# Mutating a minibinder against a YbjN domain-containing protein

The starting design is a 65-residue minibinder with one helix, a long loop and three strands. Its target is a YbjN domain-containing protein from Phnomibacter.

Target sequence: MKYIFYILLLLLPASMQAQTKTETAKPGKLSSLIGKTGYEFTKTDGDIYVTKVEGKHNKEIYLIATESEGMVVLFSIVQEKAGATISVQQMKQLMKLALDLDRIKVGLDDEDETLMVRVDFSSRTLDAQELTEGLDQIGVAADEAYAIIQKK

Starting design: MSLSAIAEKAAKELGIDMNSGRPDDKDGDVIFSRRDPDSKDPNKKFVIYYDKKDKKLYSKRIDAD

The predicted pose of the binder on its target:
């Protein structure tokens, strides 16, 4: 029956993934690990994973994970265009934060000096424990950086 | 693709504003929490702490109730 075939496709999402493009649908390291972290991510069509956490200082922190060219990148936008407004004192505090936290880079992007926190992993060696630790660390970094730039 | 472009793409697709920042002023050392993926009990969580004095991040399983 033609309708049985259609119903089975709706009930077997894994077979639909295999039917669309096996080469382009090949599971990456990030997709295989992200569900083991305890964070509830939403995935975009472009394989960008986003979750929200409520920090101590910032109620709405978005953690973003993506994978490209053998690298997994975790990051968070702390404040768009923050470089236009941060003081020398705040810059010193951000530099201290970057040194104090494991793995984390803190910086301004080169386009508009948006303040970000990030960490990069090699996809080849990444496991669920390191991914989870990295997400915990990015969340803390984003929240602490937010607190620094809110205090003028 | 830059990280800003990745964030903008994700924000458009999900209908969110990642730069909105909503100040909060919670007491205590707890930063945030996540679910325990190895437990079937939804009340089991990991709480994330940051100890500024010792510069240590750690997580700890707790019961929510």
């Amino acid at each position: 029956m033609k309708y049985i075939f259609y119903i089975l496709l709706l009930l077997l999402p894994a077979s639909m993934q295999a039917q669309t493009k096996t080469e382009t649908a090949k599971p990456g390291k990030l997709s295989s690990l992200i569900g083991k972290t305890g964070y509830e991510f939403t995935k975009t069509d472009g394989d960008i994973y986003v979750t929200k956490v409520e920090g101590k200082h910032n109620k709405e922190i978005y953690l973003i994970a993506t994978e490209s060219e053998g690298m997994v990148v975790l990051f968070s936008i702390v404040q768009e265009k923050a470089g236009a407004t941060i003081s020398v004192q705040q810059m010193k505090q951000l530099m201290k934060l970057a040194l104090d936290l494991d793995r984390i880079k803190v910086g301004l992007d080169d386009e508009d000096e948006t303040l970000m926190v990030r960490v990069d992993f090699s996809s080849r060696t990444l496991d669920a424990q390191e991914l989870t630790e990295g997400l915990d660390q990015i969340g803390v970094a984003a929240d602490e950086a937010y607190a620094i730039i809110q205090k003028k | 693709m830059s990280l800003s472009a990745i964030a903008e793409k994700a924000a458009k697709e999900l209908g969110i504003d990642m730069n909105s920042g909503r100040p909060d002023d919670k007491d205590g050392d707890v930063i945030f929490s996540r679910r325990d993926p190895d437990s079937k009990d939804p009340n089991k969580k990991f709480v994330i702490y940051y100890d500024k004095k010792d510069k240590k991040l750690y997580s700890k399983r707790i019961d929510a109730d």

The binder's helix lies across the target's strands, touching I48, V50, F75 and M116. Its long loop runs alongside the target's K56–E60 loop, held by backbone hydrogen bonds. Its strands cover the target helix bearing D136 and V140, with salt bridges to target D100, D136 and E144.

Every structure and effect on binding described here comes from computer prediction, not measurement. Each variant is made from, and compared with, the incumbent, the design leading at that point.

## L3→Q

Q: What does L3→Q do near the start of the binder's helix?

A: It scores about level with the incumbent and is not kept. Glutamine retains leucine's contacts with target V73, F75, M116 and R118 and adds a hydrogen bond to R118. That bond may merely offset the loss of hydrophobic surface.

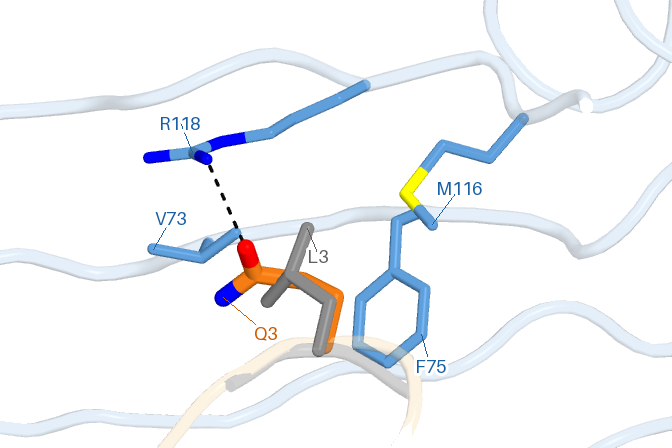
L3→Q near target V73, F75, M116 and R118, with the old side chain gray, the new one orange and target residues blue. The close-ups each come from a single predicted structure, whose polar contacts are dashed; some don't hold up in repeat predictions, and the text doesn't count them.

## I16→R

Q: How does I16→R fare in the binder's long loop?

A: It is expected to hurt greatly and is dropped. Isoleucine rests against target Y62, whereas the arginine variant cannot be placed reliably on the target. A long, charged side chain probably substitutes poorly for a compact hydrophobic one here.

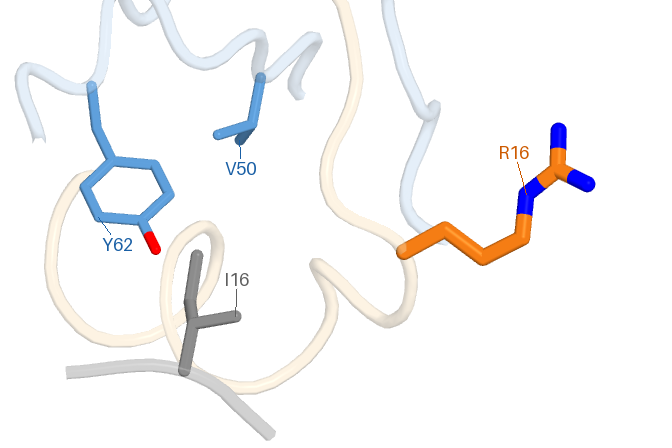
I16→R laid onto the incumbent's pose, with target V50 and Y62.

## A7→L + P23→Q

Q: What comes of A7→L + P23→Q, in the helix and long loop?

A: The variant scores far below the incumbent, and its binding pose is uncertain. Binder A7 sits against target F75 and I77, where leucine may be too large. Binder P23 only grazes target H57 and Y146 but may stiffen the loop. Either mutation could be responsible, and neither is kept.

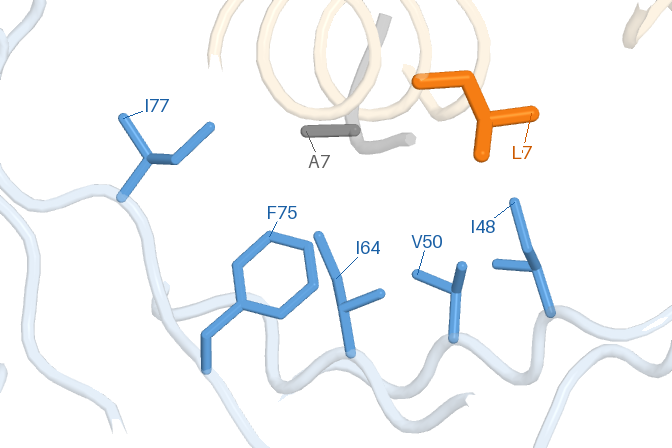
A7→L among target I48, V50, I64, F75 and I77.

## K9→V + K55→Q

Q: What about K9→V + K55→Q, in the helix and third strand?

A: The predicted effect is strongly negative, so both are discarded. Binder K9 hardly reaches target G46 and I48, while binder K55 forms a salt bridge with target D100. Neutral glutamine cannot supply that charge, and valine is a poorer helix former than lysine. With no dependable pose, both explanations remain guesses.

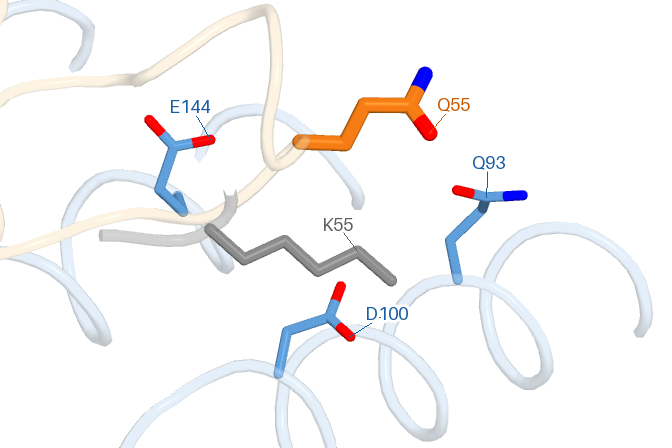
K55→Q laid onto the incumbent's pose, with target Q93, D100 and E144.

## R22→S

Q: How does R22→S affect the long loop?

A: The predicted effect is neutral, and the incumbent stays. Serine keeps the backbone hydrogen bonds to target N58 and K59. The salt bridge with target E60 goes, as does binder S20's hydrogen bond to it, but so does a positive charge close to target K59. These changes may cancel, or the backbone may be doing most of the work.

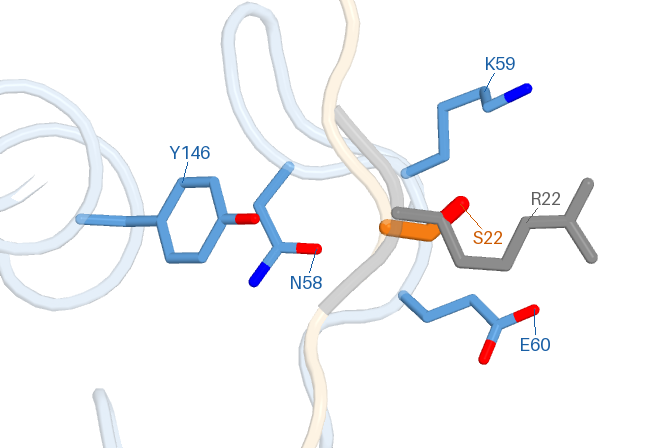
R22→S beside target N58, K59, E60 and Y146.

## I6→F

Q: What happens with I6→F in the helix?

A: It scores far below the incumbent and is set aside. Isoleucine nestles against target I48 and F75, but the phenylalanine variant has no trustworthy placement. Both side chains are hydrophobic, so the likelier problem is the size and shape of the ring.

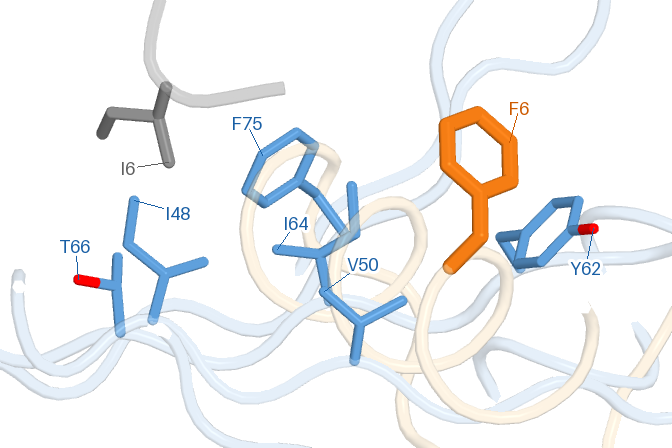
I6→F laid onto the incumbent's pose, near target I48, V50, I64 and F75.

## E13→T + I16→K

Q: How does E13→T + I16→K, in the helix and adjoining loop, compare?

A: It is expected to hurt and is not kept. Threonine still touches target T44 but loses glutamate's hydrogen bond to the backbone of target D45. Lysine gives up isoleucine's contact with target Y62 and finds no stable partner. The helix also seems to shift, with binder A10 trading target I48 for V50 and I64. The two mutations' effects cannot be separated.

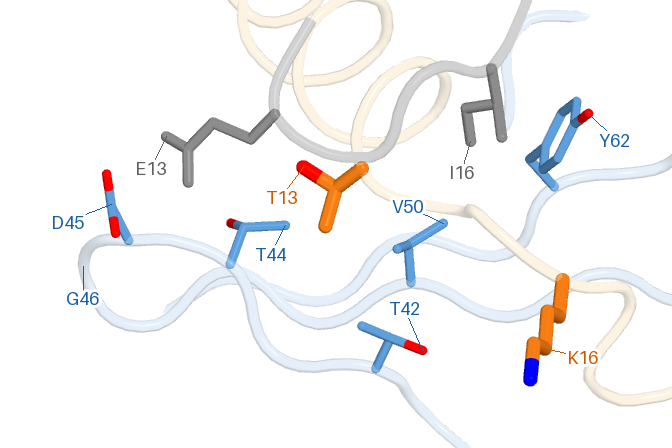
E13→T + I16→K with target T44, D45, V50 and Y62.

## D17→W

Q: What does D17→W do in the long loop?

A: The predicted effect is strongly negative, and the mutation is dropped. Aspartate only brushes target Y62, so its contacts do not explain why the variant's pose becomes unreliable. Perhaps the loop's shape depends on a small polar residue here.

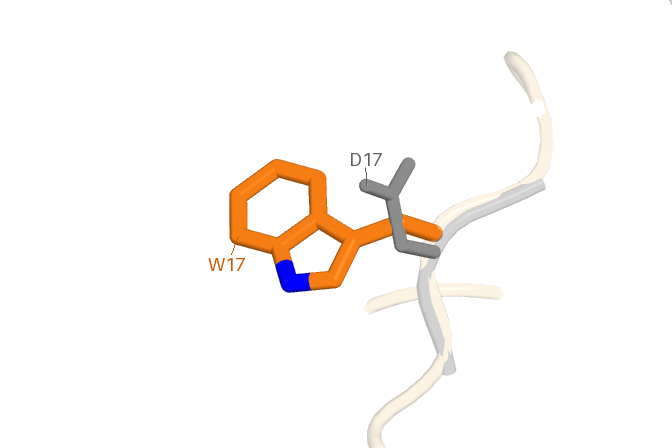
D17→W, with no target residue close enough to be drawn.

## R22→Q + L57→I

Q: What comes of R22→Q + L57→I, in the long loop and third strand?

A: The variant scores above the incumbent and replaces it. Binder Q22 keeps the backbone bonds to target N58 and K59, shedding both the salt bridge with E60 and the like charge near K59. Binder I57 still meets target Q137 and V140 but exchanges D136 for L101, a more natural partner for a hydrophobic side chain. Neither mutation is tested alone, so the credit belongs to the pair.

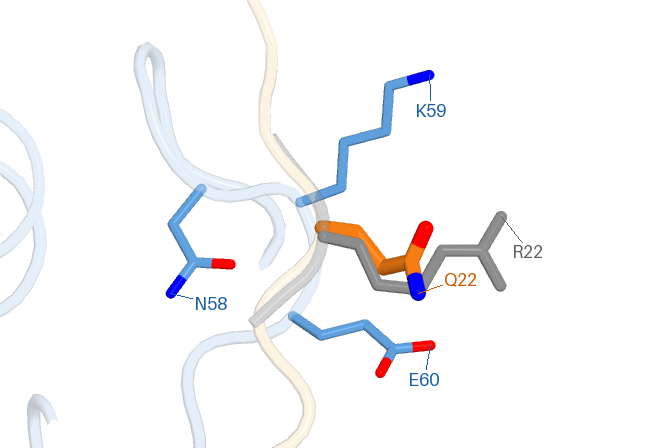
R22→Q beside target N58, K59 and E60.

## G28→P + K55→G

Q: How does G28→P + K55→G fare, in the long loop and third strand?

A: It scores below the incumbent, and neither mutation stays. Proline loses glycine's backbone hydrogen bond to target K56, and nearby binder K26 lets go of K56 too. Glycine at binder position 55 removes the salt bridge with target D100. Either loss could account for the result.

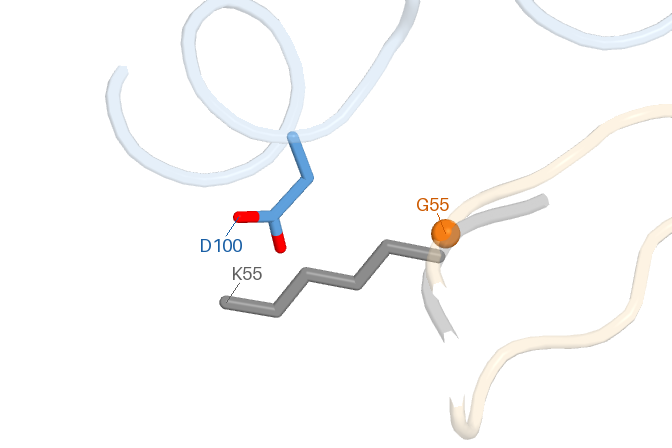
K55→G next to target D100.

## R34→V

Q: What is the effect of R34→V in the first strand?

A: It is expected to hurt badly and is discarded. Arginine lies against target Y39 and T132 and forms a salt bridge with D136. Valine has neither that reach nor that charge, which may be why the variant gets no credible pose.

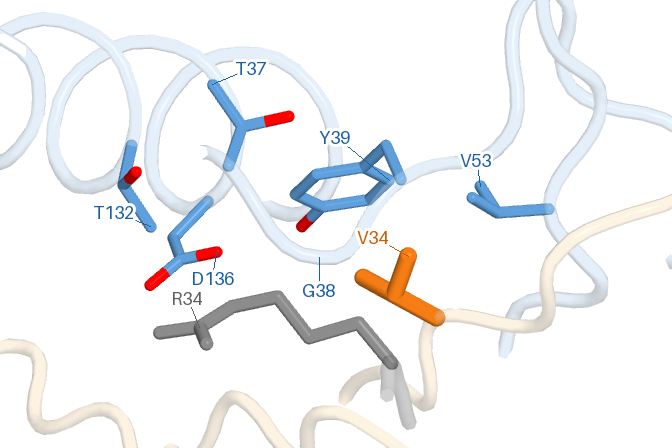
R34→V laid onto the incumbent's pose, with target Y39, T132 and D136.

## E13→V

Q: What does E13→V do in the helix?

A: The predicted effect is negative, so glutamate stays. Valine touches target T44 but cannot hydrogen-bond to the backbone of D45, and binder A10 loses target I48. The bond appears to be worth more than relief from the like charge of D45.

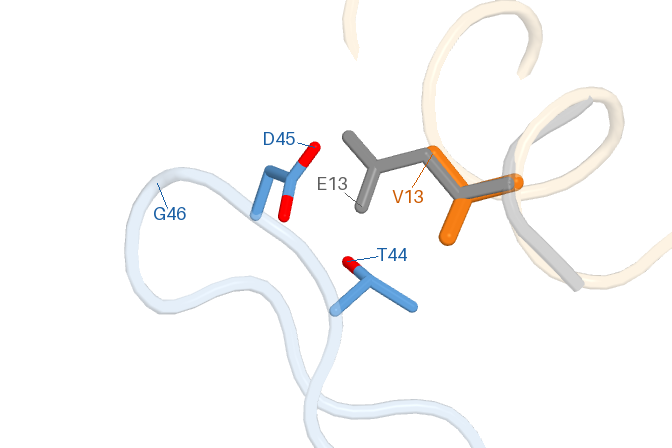
E13→V near target T44, D45 and G46.

## I57→F

Q: How does I57→F compare in the third strand?

A: It scores below the incumbent and is not adopted. Phenylalanine keeps target L101, Q137 and V140 and also reaches D102, while binder S2 gains a hydrogen bond to target E111. These added contacts do not explain the drop, though the ring may fit less comfortably than isoleucine.

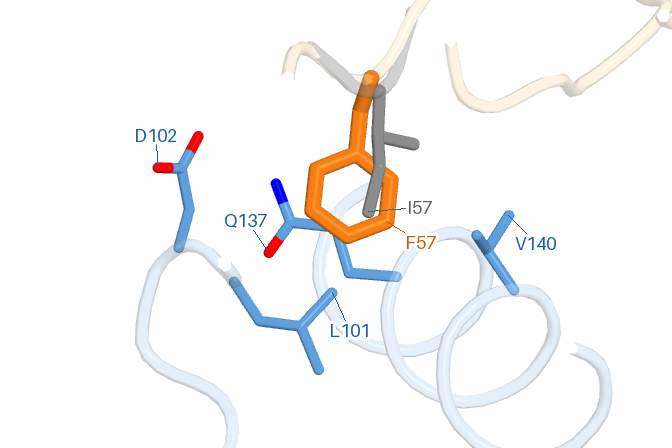
I57→F among target L101, D102, Q137 and V140.

## L3→V

Q: What happens with L3→V in the helix?

A: It is expected to make little difference, and the incumbent stands. The shorter valine keeps target F75 and M116 but no longer reaches V73 or R118, suggesting that those two contacts are dispensable.

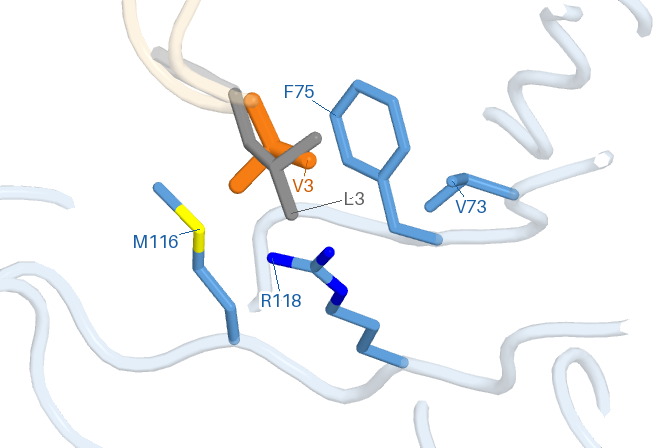
L3→V with target V73, F75, M116 and R118.

## L3→N

Q: And L3→N at the same position?

A: It is expected to help and becomes the incumbent. Asparagine keeps only target F75 and M116, just as valine does, so contacts do not explain its advantage. A small polar side chain may suit the start of the helix.

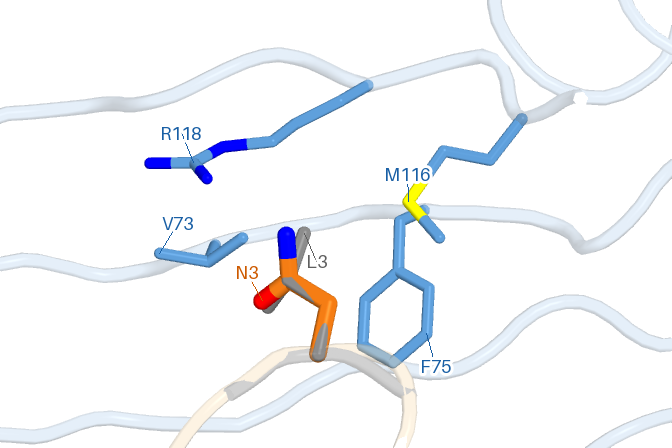
L3→N with target V73, F75, M116 and R118.

## S20→N

Q: What does S20→N do in the long loop?

A: The predicted effect is positive, and the mutation is carried forward. Serine's hydrogen bond to target E60 gives way to one from the binder's backbone to target Y146. Binder P23 now leans on Y146, and binder N19 pairs its backbone with that of target E80. Although binder K9 loses target I48, the loop as a whole seems better seated.

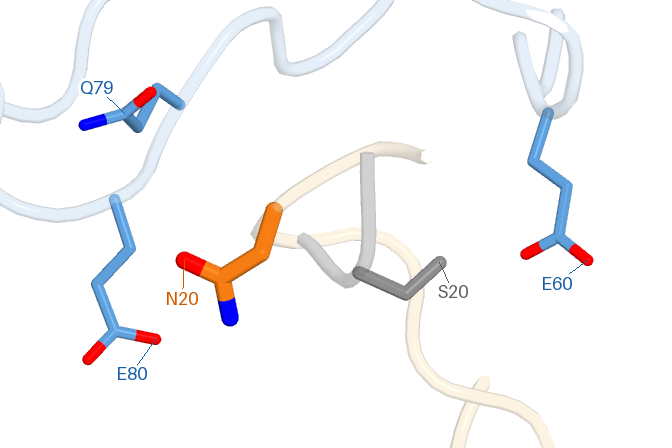
S20→N near target E60, Q79 and E80.

## E13→G

Q: How does E13→G fare in the helix?

A: It scores far below the incumbent and is dropped. Glutamate touches target T44 and D45 and bonds to the D45 backbone. Glycine has no side chain to do this and tends to loosen helices, which could explain why its pose is uncertain.

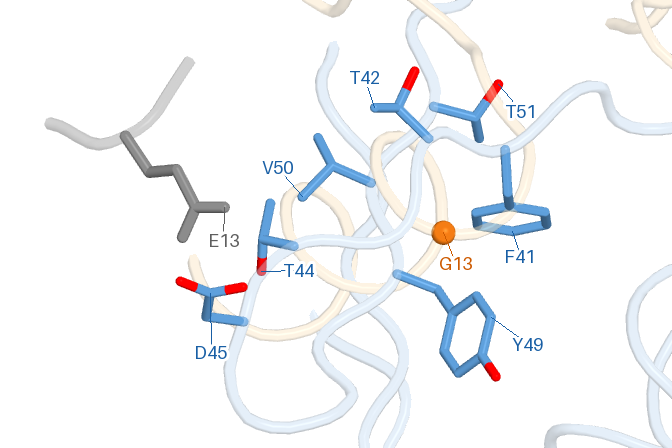
E13→G laid onto the incumbent's pose, with target T42, T44, D45 and V50.

## E13→R

Q: What about reversing the charge with E13→R?

A: It is expected to hurt greatly, and glutamate is retained. Arginine might seem a good match for target D45, yet no reliable pose emerges. Taken together, the substitutions here suggest that glutamate's reach and ability to accept a backbone hydrogen bond matter more than matching charges.

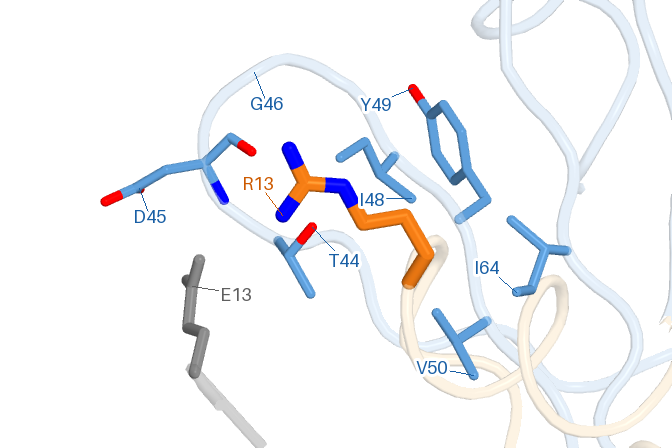
E13→R laid onto the incumbent's pose, with target T44, D45, G46 and I48.

## N19→K + D24→T

Q: What comes of N19→K + D24→T in the long loop?

A: The predicted effect is negative, and neither is kept. Lysine touches target I77 and forms a salt bridge with E80, but loses asparagine's hydrogen bonds to E80. Threonine keeps the backbone bond to target H57 and adds contact with H57 and N58. Binder N20 loses its bond to target Y146. The lost bonds may outweigh the gains, though neither mutation can be singled out.

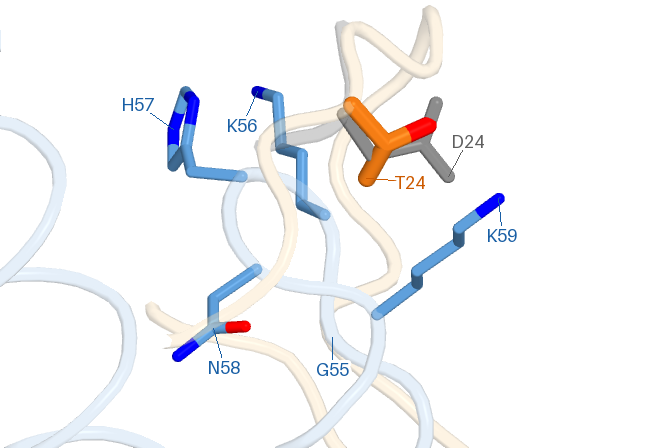
D24→T alongside target K56, H57, N58 and K59.

## The final design

The best design carries L3→N + S20→N + R22→Q + L57→I. It scores far above the starting design, and its interface is predicted with confidence.

Final sequence: MSNSAIAEKAAKELGIDMNNGQPDDKDGDVIFSRRDPDSKDPNKKFVIYYDKKDKKIYSKRIDAD

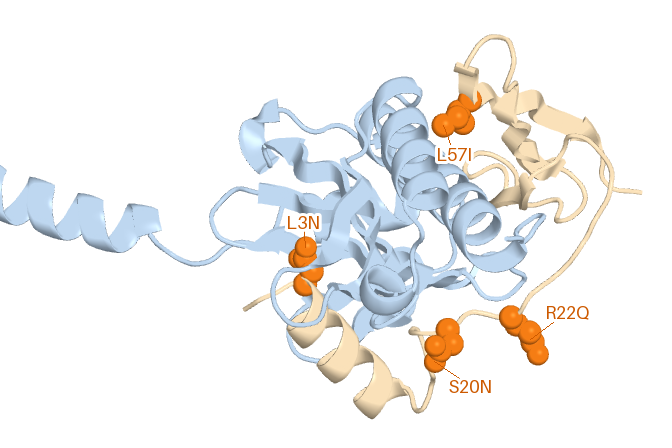
The final complex, with the target pale blue, the binder pale orange and side chains that differ from the start as orange spheres.

## What this target wants from a binder

Against the target's strands, the predictions favor moderately sized hydrophobic residues: binder I6 on target I48 and F75, and I16 on target Y62. They prefer asparagine at binder position 3 and glutamate at 13, bonded to the backbone of target D45.

In the long loop, they favor backbone hydrogen bonds to target K56–K59, E80 and Y146, with asparagine at binder position 20. Binder position 22 needs no charge.

Against the target's helices, they favor binder R34 paired with target D136, and isoleucine over phenylalanine at binder position 57. Binder A7, N19, G28 and K55 are worth retaining, though each is changed only alongside another mutation. Binder L14, M18, I31, F32 and Y50 also line the interface but remain untested.

The predictions argue against aromatic rings at binder positions 6, 17 and 57, positive charge at 13 or 16, and giving up backbone hydrogen bonds for extra side-chain contacts.